# Fitting a nanobody to a bacterial PC4 domain protein

An asparagine sits at the end of a strand, with a lysine just before it and an alanine and an arginine just after. It marks the middle of our site on a bacterial protein containing a transcriptional coactivator p15 (PC4) C-terminal domain.

The target: MSEVISRVPKNAREVLFLSLSEFKGHRLIDFRVHVPGDKEEEWVPTRKGVSLAVGLYPAFKQALAELEAALLEQGLLDPEDLEATQ

The starting nanobody: QVKLQESGGGLVQPGGSLRLSCASSVPIIKLVDLGWYRQAPGKQRELVAGIDSDGRIIYADSVKGRFTISRDDAKNTVFLQMNSLTTEDTAVYYCNAFRVRALGLYSYWGQGTQVTVSS

Structure prediction before any mutation:
């Protein structure tokens, strides 16, 4: 059983799904590109994605913090782009 | 906000060439799905060419082999090179791009530039 937690638009035709799932008794975090299906509002998973054991989350979170700092320092991301409640 | 401005349109004879430019007010490396659309009088707007977020390029069948989309990140500009033009290419050409922000995907359009192919 997979539970979709969040969706990040990747572009006009693709959405990155963030899901919690289970495979052979292991709890996984899944990041996976989805594309439109044949039916309206239907999203179909693709082979483009990665699954991480839940236990890797602390290291992943730290890595994202470092990436964010680098993006801001290099001017590739503006602080206002990070405002989530607007 | 993102502002997109097209230029390079005009009147050209059949068989001729034009190069359209789309200047962005923000670095185009911060945008995704860069594209050109066109709309002829009385017709629906249609995709002409696009560069997706993975760098893949797509063309409408009617322009394949004649048009080339490209980007210059240093100049914050997307281009459409149009060769072997025919009267069927007469339309207003629009630049389109998307920006992904925390709250969603946002679409931006230029004002358009007229291309007229006439003998």
């Amino acid at each position: 059983m997979s539970e979709v937690i969040s969706r990040v638009p990747k572009n006009a035709r693709e959405v990155l799904f963030l899901s919690l799932s289970e495979f052979k008794g292991h709890r996984l975090i899944d990041f996976r590109v989805h594309v439109p299906g044949d039916k309206e509002e239907e999203w179909v998973p693709t082979r483009k994605g990665v699954s991480l054991a839940v236990g890797l989350y602390p290291a992943f979170k730290q890595a994202l913090a470092e990436l964010e700092a680098a993006l801001l320092e290099q001017g590739l991301l503006d602080p206002e782009d990070l405002e989530a409640t607007q | 906000q993102v502002k997109l401005q097209e230029s390079g349109g005009g009147l050209v004879q059949p068989g001729g060439s034009l190069r359209l430019s789309c200047a962005s007010s923000v670095p185009i490396i911060k945008l995704v799905d860069l594209g050109w659309y066109r709309q002829a009088p009385g017709k629906q707007r249609e995709l002409v060419a696009g560069i997706d977020s993975d760098g893949r390029i797509i063309y409408a069948d009617s322009v394949k082999g004649r048009f080339t989309i490209s980007r210059d990140d240093a100049k914050n500009t997307v281009f459409l090179q149009m060769n072997s033009l025919t009267t069927e290419d007469t339309a207003v050409y629009y630049c389109n791009a998307f920006r992904v922000r925390a709250l969603g995907l946002y679409s931006y359009w230029g004002q358009g530039t007229q291309v007229t192919v006439s003998s």

All the structures and outcomes here come from computer predictions of the interface, not from measurements. Residues are numbered sequentially along each chain, without an antibody numbering scheme.

That asparagine is the target's N11, and all three of the nanobody's binding loops reach it. CDR1 also meets the target's L76 and D78, CDR2 faces K10 and K48, and CDR3 lies over P9 and the C-terminal tail. Each trial makes swaps in the template, the best nanobody so far, and is judged against it.

## The loops around N11

Trial 1 swaps I to L at position 28, I to F at 29, S to D at 53 and F to K at 98. The set is predicted to boost binding and becomes the template. The old S53 hydrogen bonds to the target's K10 and N11. D53 keeps the bond to N11 and forms a salt bridge with K10, though it lies near the negative E14. F29 and K98 rest on the target's L76 and A12, like their predecessors, and position 28 still has no steady contact. The salt bridge is a plausible contributor, but no swap can be credited alone.

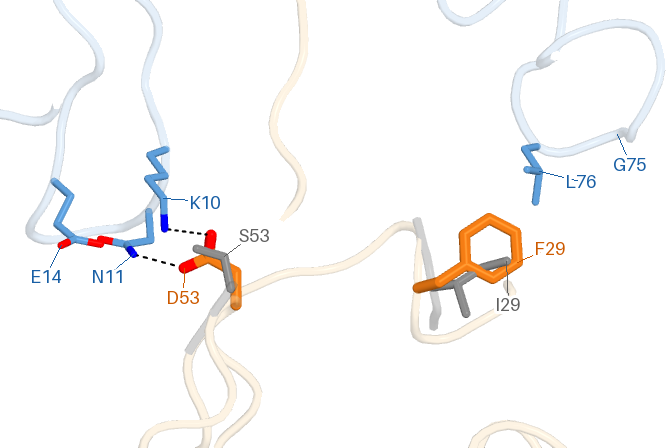
S to D at 53 and I to F at 29 near the target's K10, N11, E14 and L76, with old side chains gray, new ones orange and target residues blue. These views use one predicted model apiece and draw its polar contacts as dashes; a bond that most other predictions lack is treated as absent in the text.

Trial 2 pairs I to F at position 58 with L to G at 103. The predicted effect is positive, and both carry forward. Glycine gives up the leucine's packing on the target's A84 and T85, and neither residue at 58 touches the target steadily. The contacts do not explain the gain.

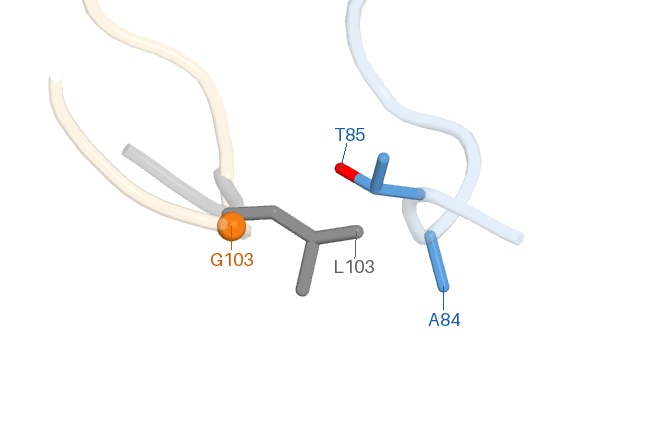
L to G at 103 beside the target's A84 and T85.

## CDR2 and the target's lysines

In trial 3, D to E at position 53 is expected to reduce affinity, so the template keeps its aspartate. Glutamate still pairs with the target's K10 and hydrogen bonds to N11, but the nanobody's D54 loses its salt bridge to K48. The extra carbon may unsettle the loop even though the charge is the same.

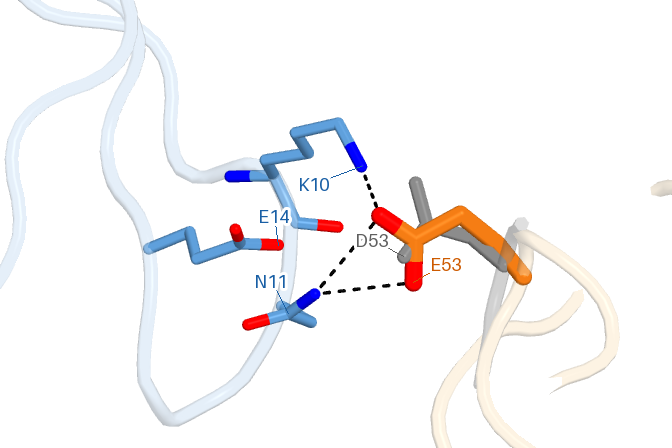
D to E at 53 with the target's K10, N11 and E14.

Trial 4 combines D to S at position 53 with R to S at 56. The modelled interaction gets much weaker, and no reliable complex emerges. Removing R56 might have eased repulsion with the target's K48, but removing D53 takes away a partner for K10. Their effects cannot be separated, and neither swap stays.

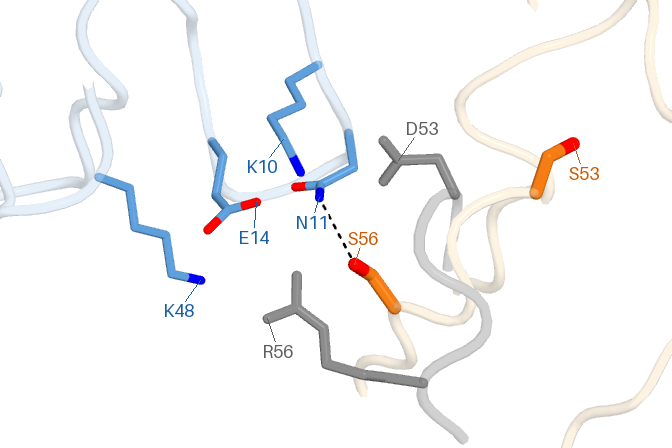
D to S at 53 and R to S at 56 near the target's K10, N11, E14 and K48.

## The tip of CDR3

Trial 5 brings A to L at position 102 and G to W at 104. Predicted binding is about the same, and the template stands. A102 only brushes the target's T85, whereas leucine packs against A84. Tryptophan grazes P9 just as glycine does, so its large ring finds little to cover.

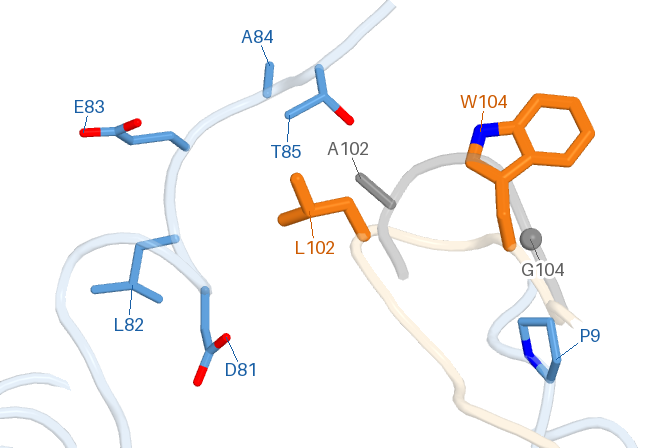
A to L at 102 and G to W at 104 near the target's P9, A84 and T85.

## Around A12 and R13

D to L at position 52, in trial 6, is expected to hurt and is dropped. The aspartate lies just within reach of the target's R13, while leucine skims N11. The nanobody's D33 and F58 gain packing on A12 and R13, but D54 loses its bridge to K48. A hydrophobic side chain probably suits this charged neighborhood less well than an acid.

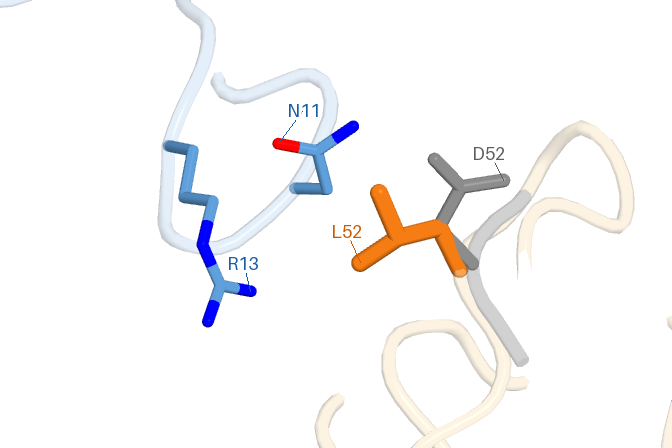
D to L at 52 beside the target's N11 and R13.

Trial 7 swaps D to A at position 33. This is predicted to diminish binding sharply, leaving no dependable binding pose, and D33 stays. In the template it packs on the target's N11, hydrogen bonds to the backbone of A12 and forms a salt bridge with R13. Alanine's methyl group can supply neither the hydrogen bond nor the charge.

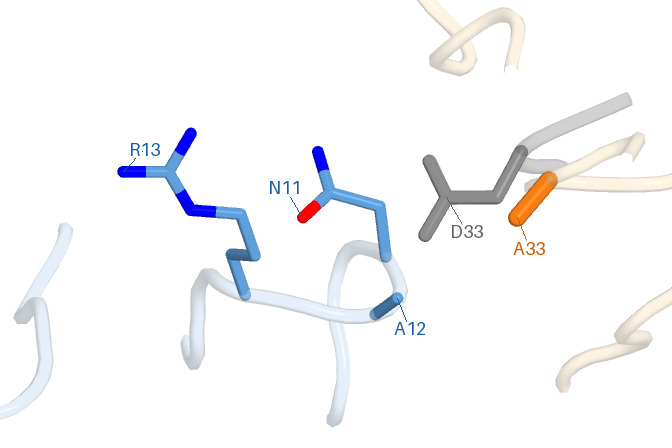
D to A at 33 with the target's N11, A12 and R13.

Trial 8 makes F to Y at position 29 and D to E at 33. Expected affinity hardly moves, so the template is unchanged. Tyrosine keeps the packing on the target's L76 and adds a hydrogen bond to its backbone. Glutamate loses the bond to A12 but holds on to N11 and the R13 salt bridge. Keeping the charge may be what makes it tolerable, although the tyrosine could be masking a cost.

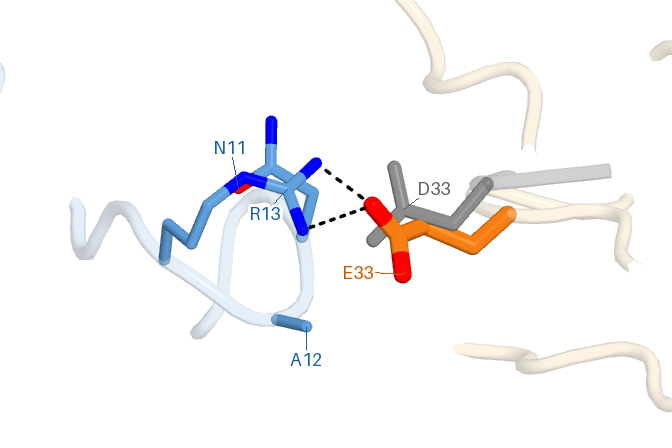
D to E at 33 with the target's N11, A12 and R13.

## From R13 along the strand to P9

Trial 9 swaps D to T at position 33, V to T at 100, G to L at 103 and L to Y at 105. The predicted effect is strongly negative, with no convincing complex, and none is kept. The charge facing the target's R13 is gone. Hydroxyl-bearing side chains also replace V100, which packs on the target's P9, and L105, which covers P9, N11 and A12. G103 has no steady contact to lose. Several of these changes could be responsible.

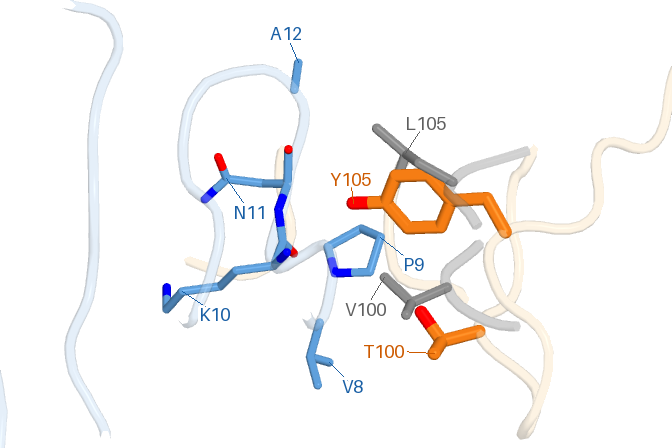
L to Y at 105 and V to T at 100 along the target's V8 to A12.

In trial 10, D to Q at position 33 makes the modelled interaction far weaker and is discarded. The nanobody finds no clear placement. Glutamine can hydrogen bond and is about the size of glutamate, but it cannot form a salt bridge with the target's R13. Alongside trials 7 and 8, this points to negative charge as the feature that matters.

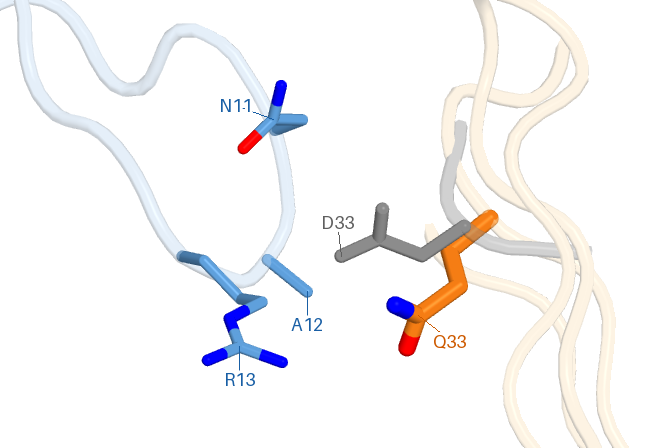
D to Q at 33 with the target's N11, A12 and R13.

Trial 11, V to M at position 100, is expected to reduce affinity greatly, so valine remains. Its compact, branched side chain sits against the target's P9, while the methionine version yields no trustworthy pose. Both are hydrophobic, which suggests that shape matters against the proline ring.

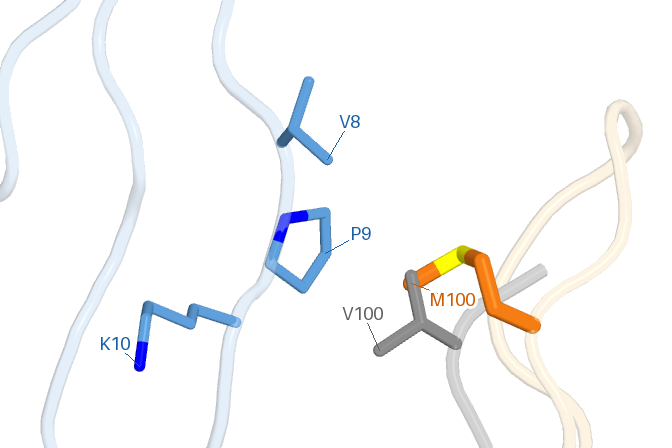
V to M at 100 beside the target's V8, P9 and K10.

## The edges of CDR2 and CDR3

Trial 12 swaps I to L at position 57 and G to K at 104. The pair is expected to enhance affinity and joins the template. Position 57 has no steady target contact before or after, and 104 still only grazes the target's P9. The contacts offer no explanation.

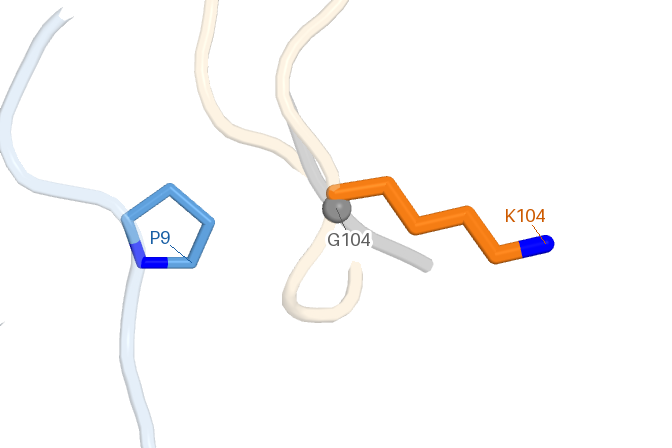
G to K at 104 near the target's P9.

## K10 and the acidic patch at D78 and D81

Trial 13 combines K to R at position 30, D to E at 53, F to M at 58 and A to Y at 102. Together they are predicted to diminish binding substantially and are set aside. K30 bridges the target's D78 and D81, but arginine keeps only D78. E53 retains the aspartate's contacts, M58 packs on the target's R13 as F58 now does, and Y102 settles against A84. The nanobody's D52 loses the salt bridge to R13 that it makes in the current template. The lost bridges may matter, and E53 has already been unfavorable alone.

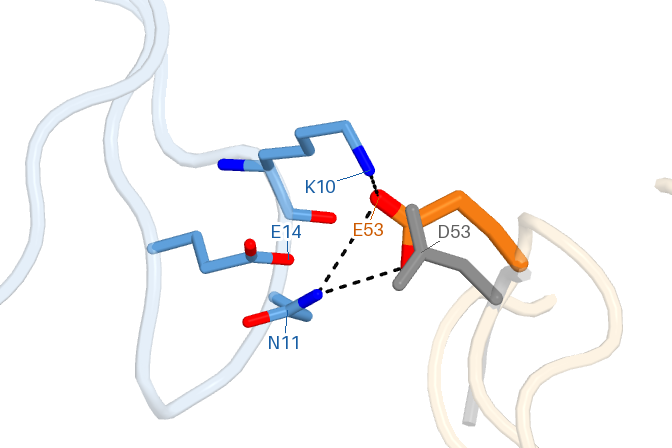
D to E at 53 near the target's K10, N11 and E14.

Trial 14 makes F to I at position 29, D to S at 53, R to L at 101 and Y to D at 106. The modelled interaction gets weaker, and the template stays. I29 still packs on the target's L76. L101 presses against D81, which the arginine only brushes, and 106 remains without steady contact. Serine hydrogen bonds to K10 and N11 but gives up the K10 salt bridge, and the nanobody's D33 loses its bridge to R13. Reduced charge pairing is a likely cause.

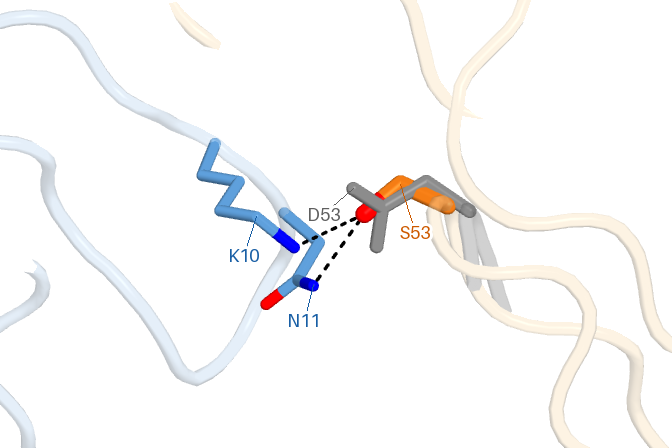
D to S at 53 with the target's K10 and N11.

## Along the strand from V8 to A12

Trial 15 swaps F to T at position 29, D to N at 33, V to Y at 100 and L to I at 105. This is expected to hurt badly, with no credible pose, and all are dropped. The original residues meet the target's L76, N11 to R13, P9, and N11 and A12, respectively. Asparagine removes the charge at 33 and tyrosine enlarges 100. Earlier single swaps suggest that either could be enough.

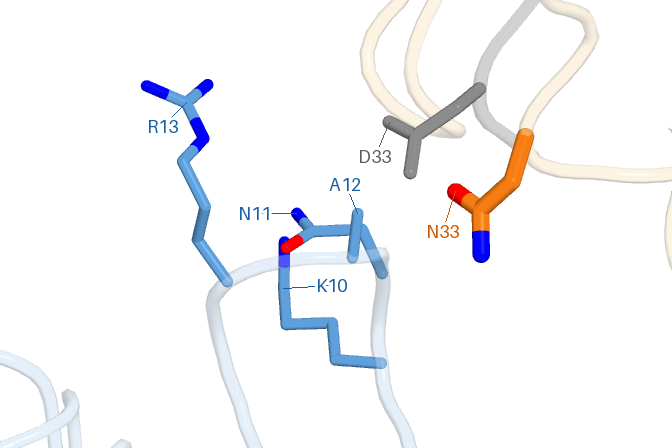
D to N at 33 beside the target's K10 to R13.

Trial 16 is G to L at position 103. It is predicted to boost binding and is kept. Glycine barely reaches the target's P9, whereas leucine packs on V8, although the nanobody's L105 slips off N11. The starting design also has leucine here, but lying against A84, T85 and Q86. Its new hydrophobic partner probably accounts for the gain over glycine.

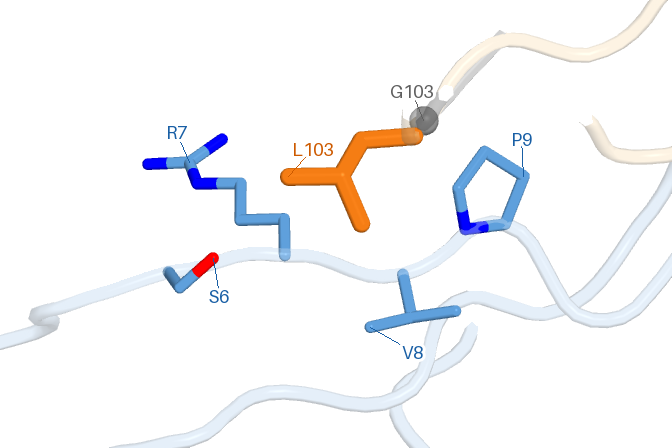
G to L at 103 along the target's S6, R7, V8 and P9.

## What the site asks for

Trial 16 gives the best design overall, with a confidently modelled interface and predicted binding far stronger than at the start. It carries L28, F29, D53, L57, F58, K98 and K104, with leucine restored at 103.

The final nanobody: QVKLQESGGGLVQPGGSLRLSCASSVPLFKLVDLGWYRQAPGKQRELVAGIDDDGRLFYADSVKGRFTISRDDAKNTVFLQMNSLTTEDTAVYYCNAKRVRALKLYSYWGQGTQVTVSS

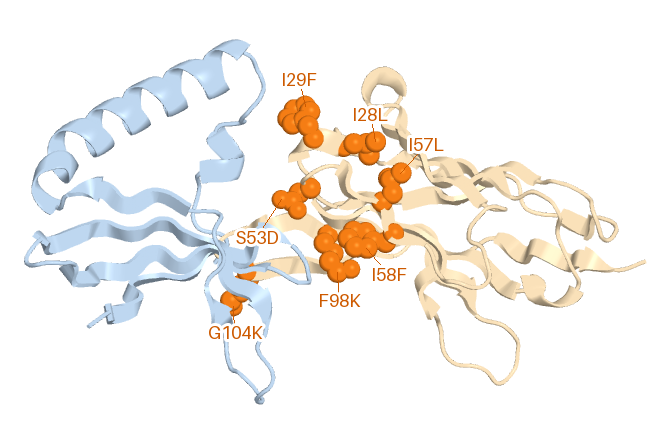
The whole final complex, with the target pale blue, the nanobody pale orange and side chains that differ from the start as orange spheres.

The predictions favor acids facing the target's basic residues. Position 33 needs a negative charge for R13, and aspartate there also bonds to the A12 backbone. Aspartate is preferred at 52, beside R13, and at 53, against K10 and N11, while the untested D54 bridges K10 and K48. On the acidic side, the nanobody's K30 pairs with the target's D78 and D81, and R99 with D81.

Around these charges, the models favor well-fitted hydrophobic contacts: a compact valine at 100 on the target's P9, and leucine at 103 on V8. The nanobody's L105 on P9, F29 on L76 and F58 on R13 add further packing, though none is tested alone. The swaps to avoid, by these predictions, are a neutral residue at 33, leucine at 52, glutamate at 53 and a long side chain such as methionine at 100.